# Learning a spore protein's surface, one replacement at a time

What does an antibody need in order to hold a small, acid-soluble spore protein of the alpha/beta type, from Bacillota? Proteins of this family coat and protect DNA in dormant bacterial spores. The chain studied here may be a single domain of the protein.

Target sequence: MPKNAKSPSGKGKQKKPKELTPLDRLKLEIAKELGLAEKIASAGWAELTAAESGRLGGVLNRRLKELQLAIGPKGTLIPTAKS

The site combines helical residues (Pro22 to Glu33, and Arg63 to Leu67), strand residues (Leu69 and Thr76 to Pro79) and nearby loops. Greasy side chains such as Leu26, Ile30, Leu67 and Leu77 lie among charged ones such as Arg25, Glu29, Lys32, Glu33 and Arg63. Which of these should a binder address, and with what?

The binder is an antibody Fv with a heavy chain (HC) and a light chain (LC), each numbered sequentially from its first residue.

Starting design: VH: QVQLVQSGAEVKKPGSSVKVSCKASGGSFSYYVFGWVRQAPGQGLEWVGSVLMFNGLTNYARKFQGRVTITADKSSNIAYMELTSLRFEDTAVYYCARRPLFYATPDDYYDEDDQEVWGQGTTVTVSS VL: QSALTQPPSASGSPGQSVTISCTGTYNTVGYIDYASWYQQHAGKVPKLMIFETNERASGVPDRFSGSKSGNTASLTVSGLQAEDEADYYCSSFRLLKLIWVFGGGTKLTVL

Here is the predicted structure of the unmutated complex.
């Protein structure tokens, strides 16, 4: 199973690539906290202003620190190395 | 195959405390969340609180704030839930459950051993 | 007061399909991004049936399926069998705050 050699154990169930990444899921939770969920649902992510996107990015950084997570490859979230 | 084994049944008086343990067998390192969920007789499932195993970060349902403490011992792979100032309505089966923090991976793979698993439950009876 | 609302009961005859709904609020606690579904027979531990809204847990027959539309998740049981008579719970998990919310449960009766 060559295309699956990178998986954690090589025996897991596959998730299709069209699923939101862990990072994208976290961004969406933050957007809901900021009251942007209806705008994103109706008009899309591209309709966020620079100010709104900046706020989301700032909250994302704070939440990652609180959870002790770092951004990993391909939108994964991984534990920070040692604290 | 991971199993969660919980401590045995407890009979407690009102006003006392109970501490339930939940030991995971198998698995070596954890991006897991341990959740505590209770079920009173004839009632539904009710979340009590959660702990993130690798750093001990917790959150509790508002109903239990101030009376519950959930801890994790990463080295022994044991989660604990302590509930204080017990009342008659705290009579329930207390379950622990373990799930991965994330199911999705960038490569459409995850380890089947990371699937959510539940302990057998611990009956706590509060009676005078 | 669960943040996830399920009908208290549902019923169907053998061979039919039944759909159980789970509706959240659009606040932080009750929003459904991804749902899980559990089956519980009397006196037993809840059994995970569906996770990530539409993924069947290991060993679950394909007549159990999940879906979501807006803030409503659904569990569909097709080809209903007598052993499907049980209580069914939905849940949602909030990553940011580690909040695990359960619906009030639905008693499924097979007529």
């Amino acid at each position: 199973m060559p295309k699956n050699a990178k998986s954690p154990s090589g025996k897991g169930k596959q998730k299709k690539p069209k699923e939101l990444t862990p990072l994208d899921r976290l961004k969406l939770e933050i957007a809901k906290e900021l009251g942007l969920a209806e705008k994103i649902a109706s008009a899309g992510w591209a309709e966020l202003t620079a100010a709104e996107s900046g706020r989301l990015g700032g909250v994302l950084n704070r939440r990652l620190k609180e959870l002790q997570l770092a951004i990993g490859p391909k939108g994964t979230l991984i534990p920070t190395a040692k604290s | 195959q991971v199993q969660l084994v919980q401590s045995g049944a407890e009979v407690k008086k009102p006003g006392s405390s109970v501490k339930v343990s939940c030991k995971a067998s198998g698995g070596s390192f954890s991006y897991y969340v341990f959740g505590w969920v209770r079920q009173a007789p004839g009632q539904g499932l009710e979340w009590v609180g959660s702990v993130l195993m690798f750093n001990g970060l917790t959150n509790y349902a508002r109903k239990f704030q101030g009376r519950v403490t959930i801890t994790a011992d990463k080295s022994s792979n044991i989660a604990y839930m302590e509930l204080t100032s017990l009342r008659f309505e705290d009579t329930a089966v207390y379950y622990c459950a373990r799930r991965p923090l994330f199911y999705a991976t960038p490569d459409d793979y995850y380890d089947e051993d990371d699937q959510e698993v539940w302990g057998q439950g611990t009956t706590v009876t509060v009676s005078s | 007061q669960s943040a996830l609302t399920q009908p208290p009961s549902a019923s169907g005859s053998p061979g039919q399909s039944v759909t159980i709904s789970c509706t959240g609020t659009y606040n932080t606690v009750g929003y459904i991004d991804y749902a899980s579904w559990y089956q519980q027979h009397a006196g037993k531990v809840p059994k995970l049936m569906i996770f990530e809204t539409n993924e069947r847990a290991s060993g679950v027959p394909d007549r159990f399926s999940g879906s979501k539309s807006g803030n409503t998740a659904s569990l569909t049981v097709s080809g209903l069998q007598a052993e499907d008579e049980a209580d069914y719970y939905c849940s949602s998990f909030r990553l940011l705050k580690l909040i695990w919310v359960f619906g009030g449960g639905t008693k499924l009766t097979v007529l």

All structures here, and the direction of every change in binding, are computer predictions that no measurement has confirmed. Each trial alters the template, meaning the best design so far.

1. LC Tyr34, in CDR-L1, lies against the target's Arg25. What does p.Tyr34Lys do there? It is predicted to diminish binding, so the template keeps Tyr34. Lys34 still touches Arg25, but HC Tyr109 loses Gln14 as the pose shifts. A likely reason is that lysine gives up the aromatic face that tyrosine offers Arg25, and adds a second positive charge beside it.

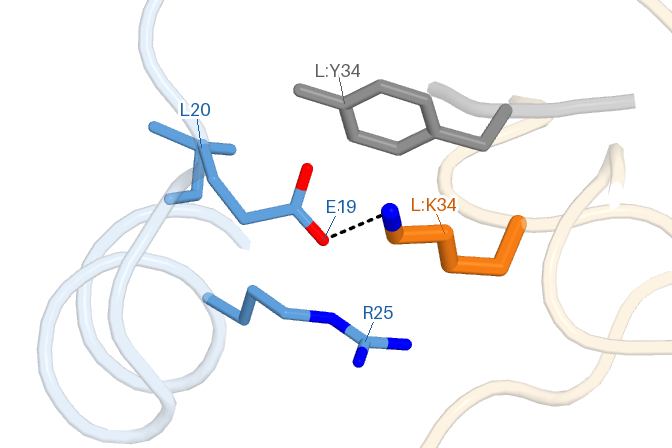
LC p.Tyr34Lys, with the old side chain in gray, the new one in orange and target residues Glu19, Leu20 and Arg25 in blue. Each close-up shows one of several predicted models, with close polar atoms joined by dashes; the text goes by what most predictions agree on, which may be fewer bonds.

2. Can two new tyrosines, HC p.Phe54Tyr in CDR-H2 and LC p.Asp33Tyr in CDR-L1, improve the fit? Predicted affinity stays about the same, and the template is unchanged. Tyr54 keeps Gln68 but loses Pro79. Asp33 had a salt bridge with Lys32 and an unfavorable neighbor in Glu29; Tyr33 instead rests on Leu28 and Glu29, and its side chain hydrogen-bonds to the backbone of Leu28. Gains and losses may simply offset each other.

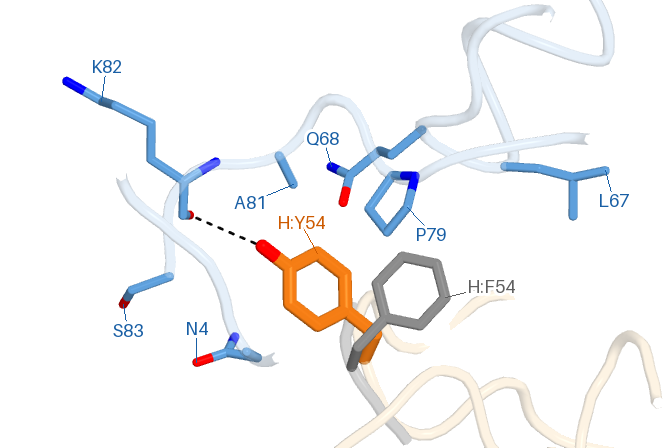
HC p.Phe54Tyr, shown with target residues including Leu67, Gln68, Pro79 and Ala81.

3. What if position 54 becomes aliphatic, through HC p.Phe54Ile, while LC p.Val29Phe enlarges a CDR-L1 side chain? Together they are predicted to boost binding, and both enter the template. Phe54 touched Gln68 and Pro79; Ile54 touches Ala81. LC residue 29 has no steady target contact before or after. Elsewhere, HC Leu52 reaches Leu67, and the side chain of HC Asn55 hydrogen-bonds to the backbone of Glu66. A compact, greasy side chain plausibly suits Ala81, but the pair cannot be separated.

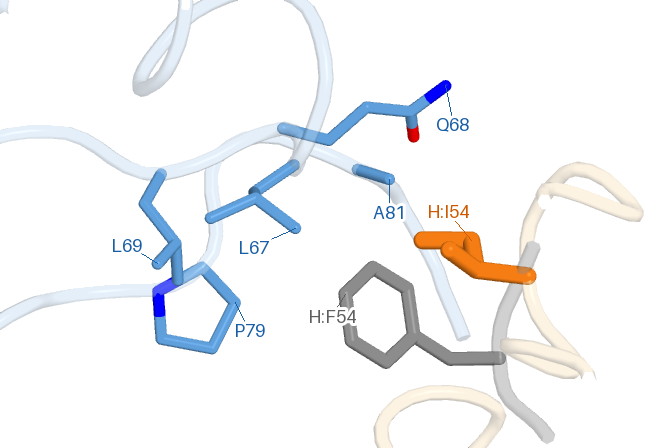
HC p.Phe54Ile, shown with target residues Leu67, Gln68, Leu69, Pro79 and Ala81.

4. In CDR-H3, how do HC p.Phe102Tyr and HC p.Tyr109Pro fare together? Predicted affinity increases, and both replacements join the template. Phe102 met Pro22, Leu69 and Leu77. Tyr102 keeps Pro22 and Leu77, and its side chain gains a hydrogen bond to the backbone of Leu77, while HC Leu101 takes up Leu69. Pro109 gives up Lys6 and Pro8 for only a faint contact with Thr76. The added hydroxyl, which lets an aromatic ring also hydrogen-bond, may help, though the credit remains shared.

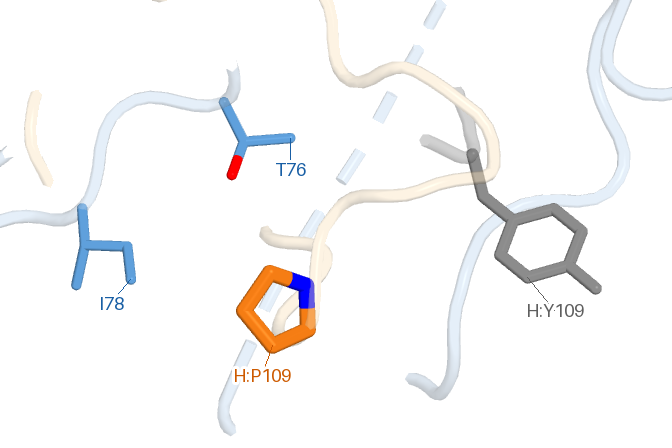
HC p.Tyr109Pro, with the old binder laid onto the new pose and target residues Thr76 and Ile78 drawn.

5. HC Asp114, late in CDR-H3, forms a salt bridge with Lys6. Does p.Asp114Gln, which removes the charge, matter? Binding is predicted to hold about level, and Asp114 stays in the template. Gln114 has no steady target contact, so the bridge is lost at little predicted cost. Perhaps a lone charge pair in a flexible loop contributes little.

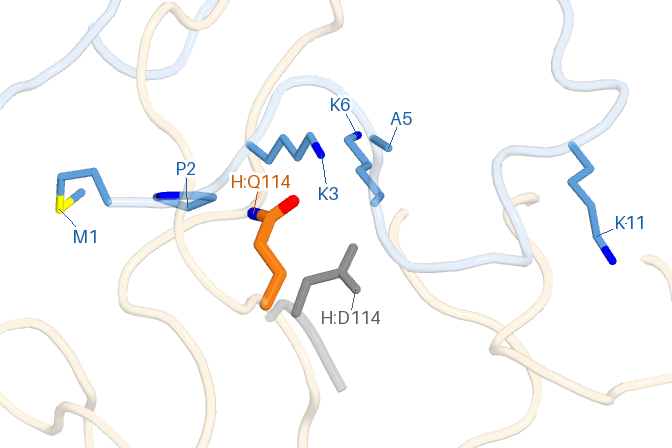
HC p.Asp114Gln, shown with target residues including Lys3, Lys6 and Lys11.

6. What follows when HC p.Asp114Tyr is joined by LC p.Leu95Asp in CDR-L3? The pair is predicted to diminish binding, and the template stands. Tyr114 loses the Lys6 bridge. Leu95 had covered Leu26 while its backbone hydrogen-bonded to Glu29; Asp95 trades both for a salt bridge with Arg25, and sits near the like-charged Glu29. Swapping a greasy side chain for an acid beside Glu29 is a plausible cause, but neither replacement is isolated here.

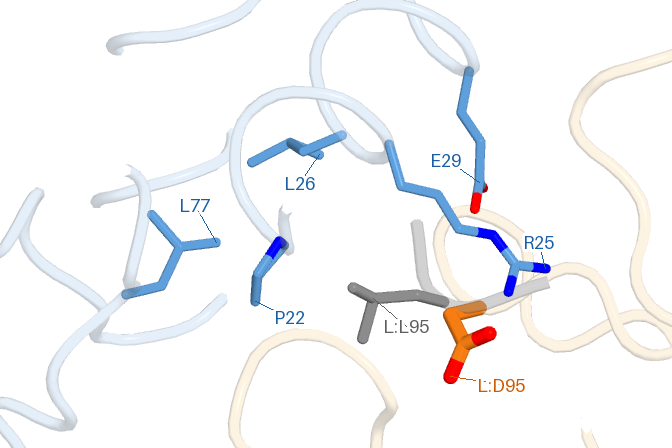
LC p.Leu95Asp, shown with target residues Pro22, Arg25, Leu26, Glu29 and Leu77.

7. Consider HC p.Asn55Pro in CDR-H2 with HC p.Tyr103Arg in CDR-H3: does the loop tolerate them? Predicted affinity decreases by a large margin, and neither is kept. Pro55 still touches Gln68, but the side-chain hydrogen bond to the backbone of Glu66 is gone. Arg103 only grazes Pro22, where Tyr103 had no steady contact. HC Leu52 also leaves Leu67, and HC Leu101 leaves Leu69; losing that greasy contact probably hurts, whichever replacement causes it.

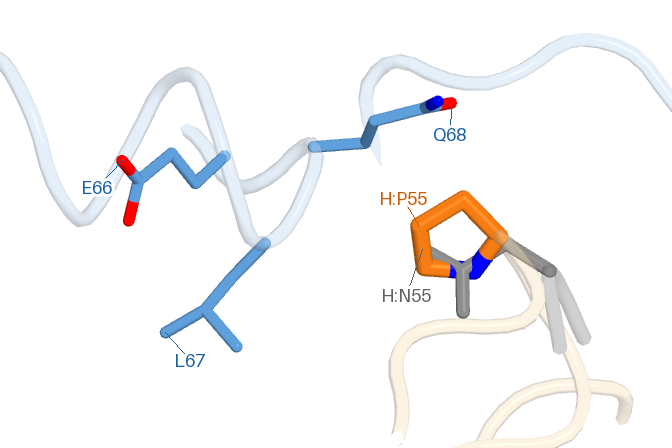
HC p.Asn55Pro, shown with target residues Glu66, Leu67 and Gln68.

8. Would HC p.Asp108Leu in CDR-H3, together with LC p.Phe51Leu in the framework, change much? No clear change in binding is predicted, so the template remains as it was. Residue 108 rests on Thr76 as either aspartate or leucine, and LC residue 51 has no steady contact either way. Asp108 has no charged partner on the target, which may be why losing its charge costs little.

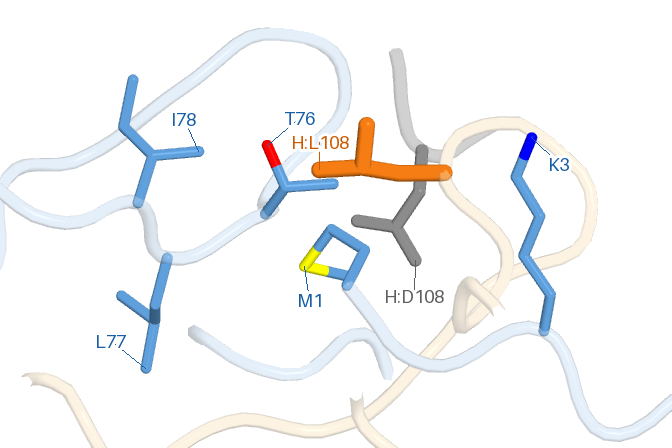
HC p.Asp108Leu, shown with target residues including Thr76, Leu77 and Ile78.

9. LC Lys97, in CDR-L3, makes a salt bridge with Glu33. What does p.Lys97Arg alone do to binding? It is predicted to boost it, and Arg97 enters the template. The salt bridge survives, although Arg97 also comes near the like-charged Arg63. HC Ile54 now touches Ala81, and HC Leu57 touches Leu67. Arginine keeps the positive charge that Glu33 calls for; the added greasy contacts may supply the gain, but the contacts do not settle it.

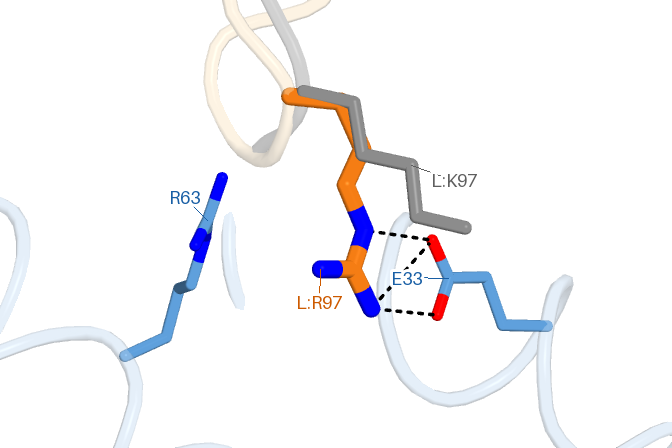
LC p.Lys97Arg, shown with target residues Glu33 and Arg63.

10. LC Leu96 sits among Leu26, Glu29, Ile30, Glu33 and Arg63. Is there room for more in p.Leu96Tyr? Predicted affinity decreases, and Leu96 stays. Tyr96 keeps every one of those contacts, and even adds Val59 and a hydrogen bond to Glu33. Yet HC Leu57 loses Leu67, and HC Asp107 loses its salt bridge with Lys74. The bulkier, more polar side chain may gain locally at the expense of the rest of the interface.

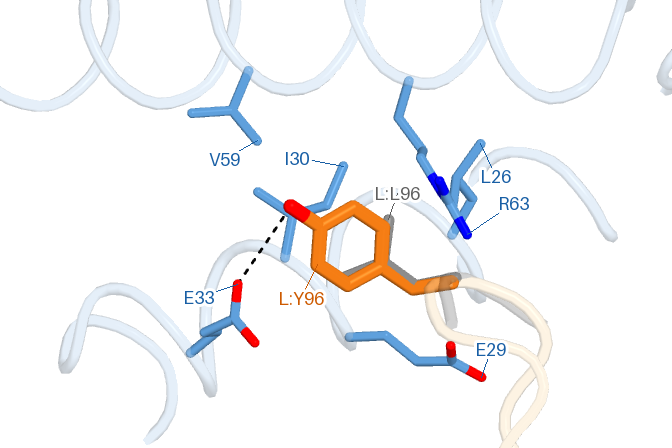
LC p.Leu96Tyr, shown with target residues Leu26, Glu29, Ile30, Glu33, Val59 and Arg63.

11. HC Tyr31, in CDR-H1, touches Leu67, Leu69 and Pro79, and its side chain hydrogen-bonds to the backbone of Leu67. Can p.Tyr31Asn stand in, alongside HC p.Tyr110Asp in CDR-H3? Predicted binding is about unchanged, and the template keeps both tyrosines. Asn31 retains Pro79 and hydrogen-bonds to the backbone of Ala81 instead. Residue 110 has no steady contact in either form. Asparagine is smaller but still polar, so it may preserve enough of the tyrosine's role.

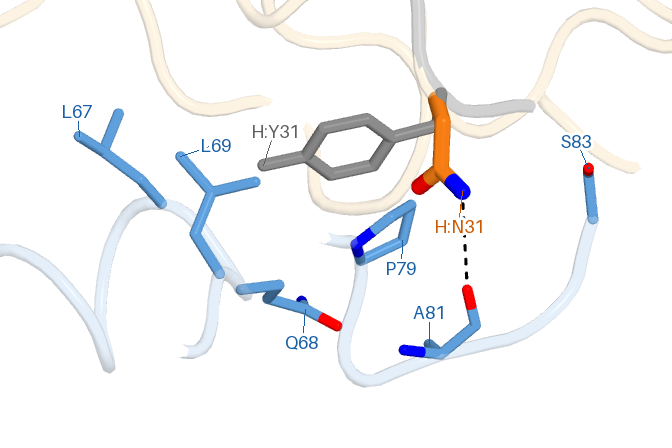
HC p.Tyr31Asn, shown with target residues including Leu67, Leu69, Pro79 and Ala81.

12. What if LC p.Leu96Tyr comes with HC p.Pro106Asp in CDR-H3? The combination is predicted to diminish binding, and the template is untouched. Pro106 rested on Gln14, whereas Asp106 has only a slight contact with Lys15. Tyr96 again keeps its neighbors and adds Val59, while HC Asp107 again loses Lys74. Since p.Leu96Tyr alone was already predicted to be unfavorable, it may account for the result, leaving the effect of p.Pro106Asp unknown.

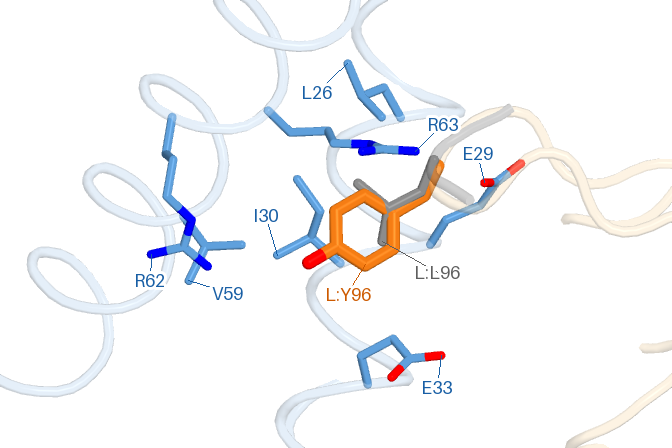
LC p.Leu96Tyr beside HC p.Pro106Asp, shown with target residues including Leu26, Ile30, Glu33, Val59 and Arg63.

13. Position 55 can also take a small polar side chain. How does HC p.Asn55Ser do with HC p.Tyr110Asp? Predicted affinity stays roughly level, and neither replacement is adopted. Ser55 only brushes Glu66 and Gln68, losing the hydrogen bond to the backbone of Glu66, and residue 110 again has no steady contact. On the light chain, Ile32 reaches Leu20 and its backbone hydrogen-bonds to Arg25, which may compensate.

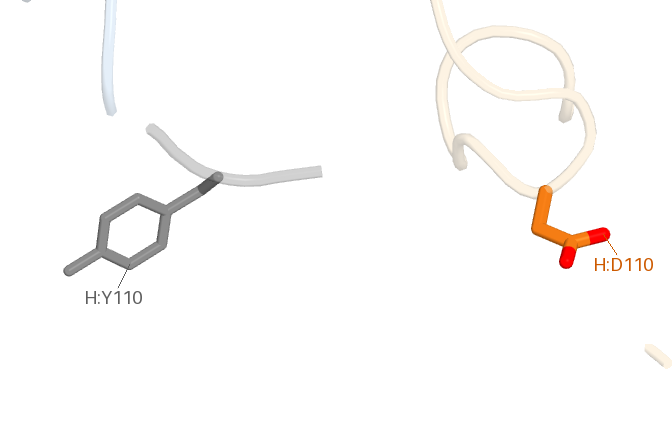
HC p.Tyr110Asp, with the old binder laid onto the new pose and no target residue close enough to be drawn.

14. Does the shape of a greasy side chain matter at LC position 95? Take p.Leu95Ile, with LC p.Ala57Gly in CDR-L2. Binding is predicted to be about the same, and the template stays put. Ile95 still covers Leu26, and its backbone still hydrogen-bonds to Glu29. Residue 57 touches nothing steadily. Isoleucine is as greasy as leucine and similar in size, which fits the flat result.

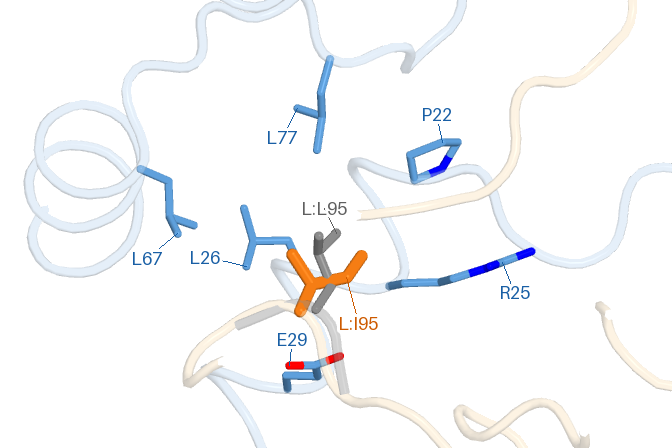
LC p.Leu95Ile, shown with target residues including Arg25, Leu26, Glu29 and Leu77.

15. How does the interface respond to HC p.Tyr31Val and LC p.Leu96Lys together? Predicted affinity decreases greatly, and the template is retained. The model finds no dependable placement for this variant, so its new contacts cannot be read. Lysine would put a positive charge near Leu26, Ile30 and Arg63, a plausible source of trouble, but valine also removes the polar group of Tyr31, and the two are not separated.

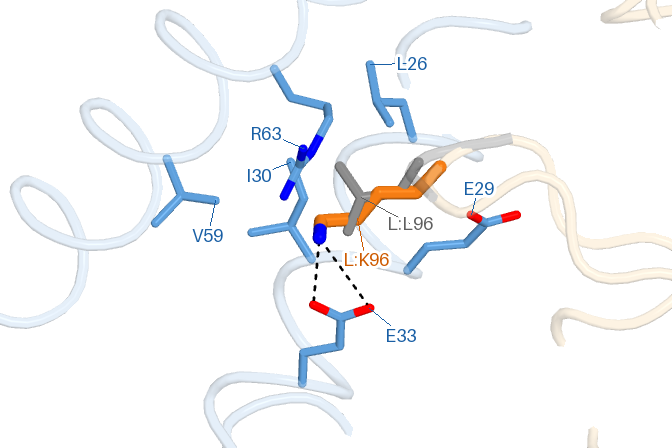
LC p.Leu96Lys, shown with target residues Leu26, Glu29, Ile30, Glu33, Val59 and Arg63.

16. If lysine is unwelcome opposite Arg25, would an acid do better? Try LC p.Tyr34Asp with HC p.Leu52Phe in CDR-H2. The pair is predicted to diminish binding severely, and the template stays. Asp34 does form a salt bridge with Arg25, and Phe52 still touches Leu67. But HC Tyr102 loses Pro22, and HC Asn55 loses Gln68. The new charge pair may not repay the lost aromatic surface, though p.Leu52Phe could share the blame.

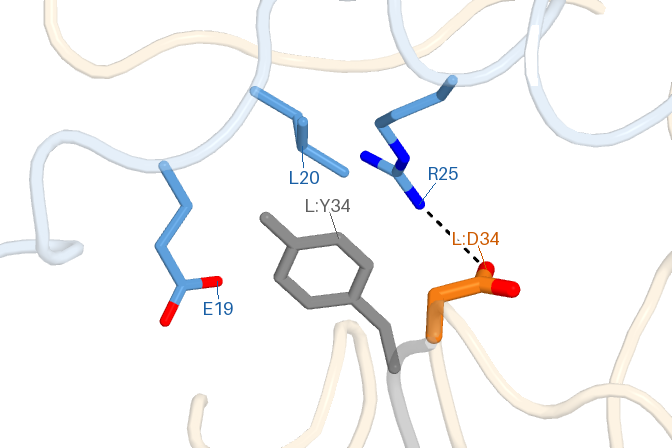
LC p.Tyr34Asp, shown with target residues Glu19, Leu20 and Arg25.

The best design is therefore the template after p.Lys97Arg. It carries HC p.Phe54Ile, p.Phe102Tyr and p.Tyr109Pro with LC p.Val29Phe and p.Lys97Arg, and is predicted to bind far better than the start.

Final design: VH: QVQLVQSGAEVKKPGSSVKVSCKASGGSFSYYVFGWVRQAPGQGLEWVGSVLMINGLTNYARKFQGRVTITADKSSNIAYMELTSLRFEDTAVYYCARRPLYYATPDDPYDEDDQEVWGQGTTVTVSS VL: QSALTQPPSASGSPGQSVTISCTGTYNTFGYIDYASWYQQHAGKVPKLMIFETNERASGVPDRFSGSKSGNTASLTVSGLQAEDEADYYCSSFRLLRLIWVFGGGTKLTVL

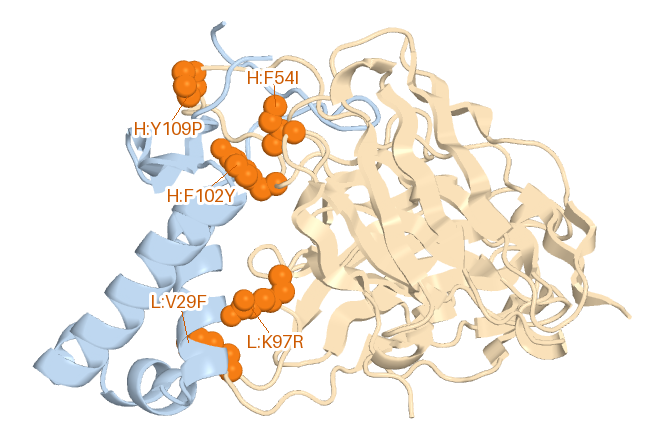
The whole final complex, with the target in pale blue, the binder in pale orange and the side chains that differ from the start as orange spheres.

So what does this target want from a binder? The predictions favor greasy light-chain residues over Leu26 and Ile30. At LC 96, leucine is preferred to tyrosine, and lysine came with a steep predicted loss in a paired trial. At LC 95, leucine and isoleucine look interchangeable, while aspartate appeared in a losing pair. LC 34 favors tyrosine against Arg25, with the case against lysine clearer than that against aspartate. LC 97 should be positive to meet Glu33, preferably arginine.

On the heavy chain, Leu52, Leu57 and Leu101 cover Leu67 and Leu69, and isoleucine at 54 and tyrosine at 102 belong to improved pairs. Position 31 seems to accept tyrosine or asparagine, and position 55 asparagine or serine; proline at 55 is best avoided, though it was tried only in a pair. Asp114 looks dispensable when replaced by glutamine. Above all, the predictions advise against buying one new contact, even a salt bridge, at the cost of the greasy core.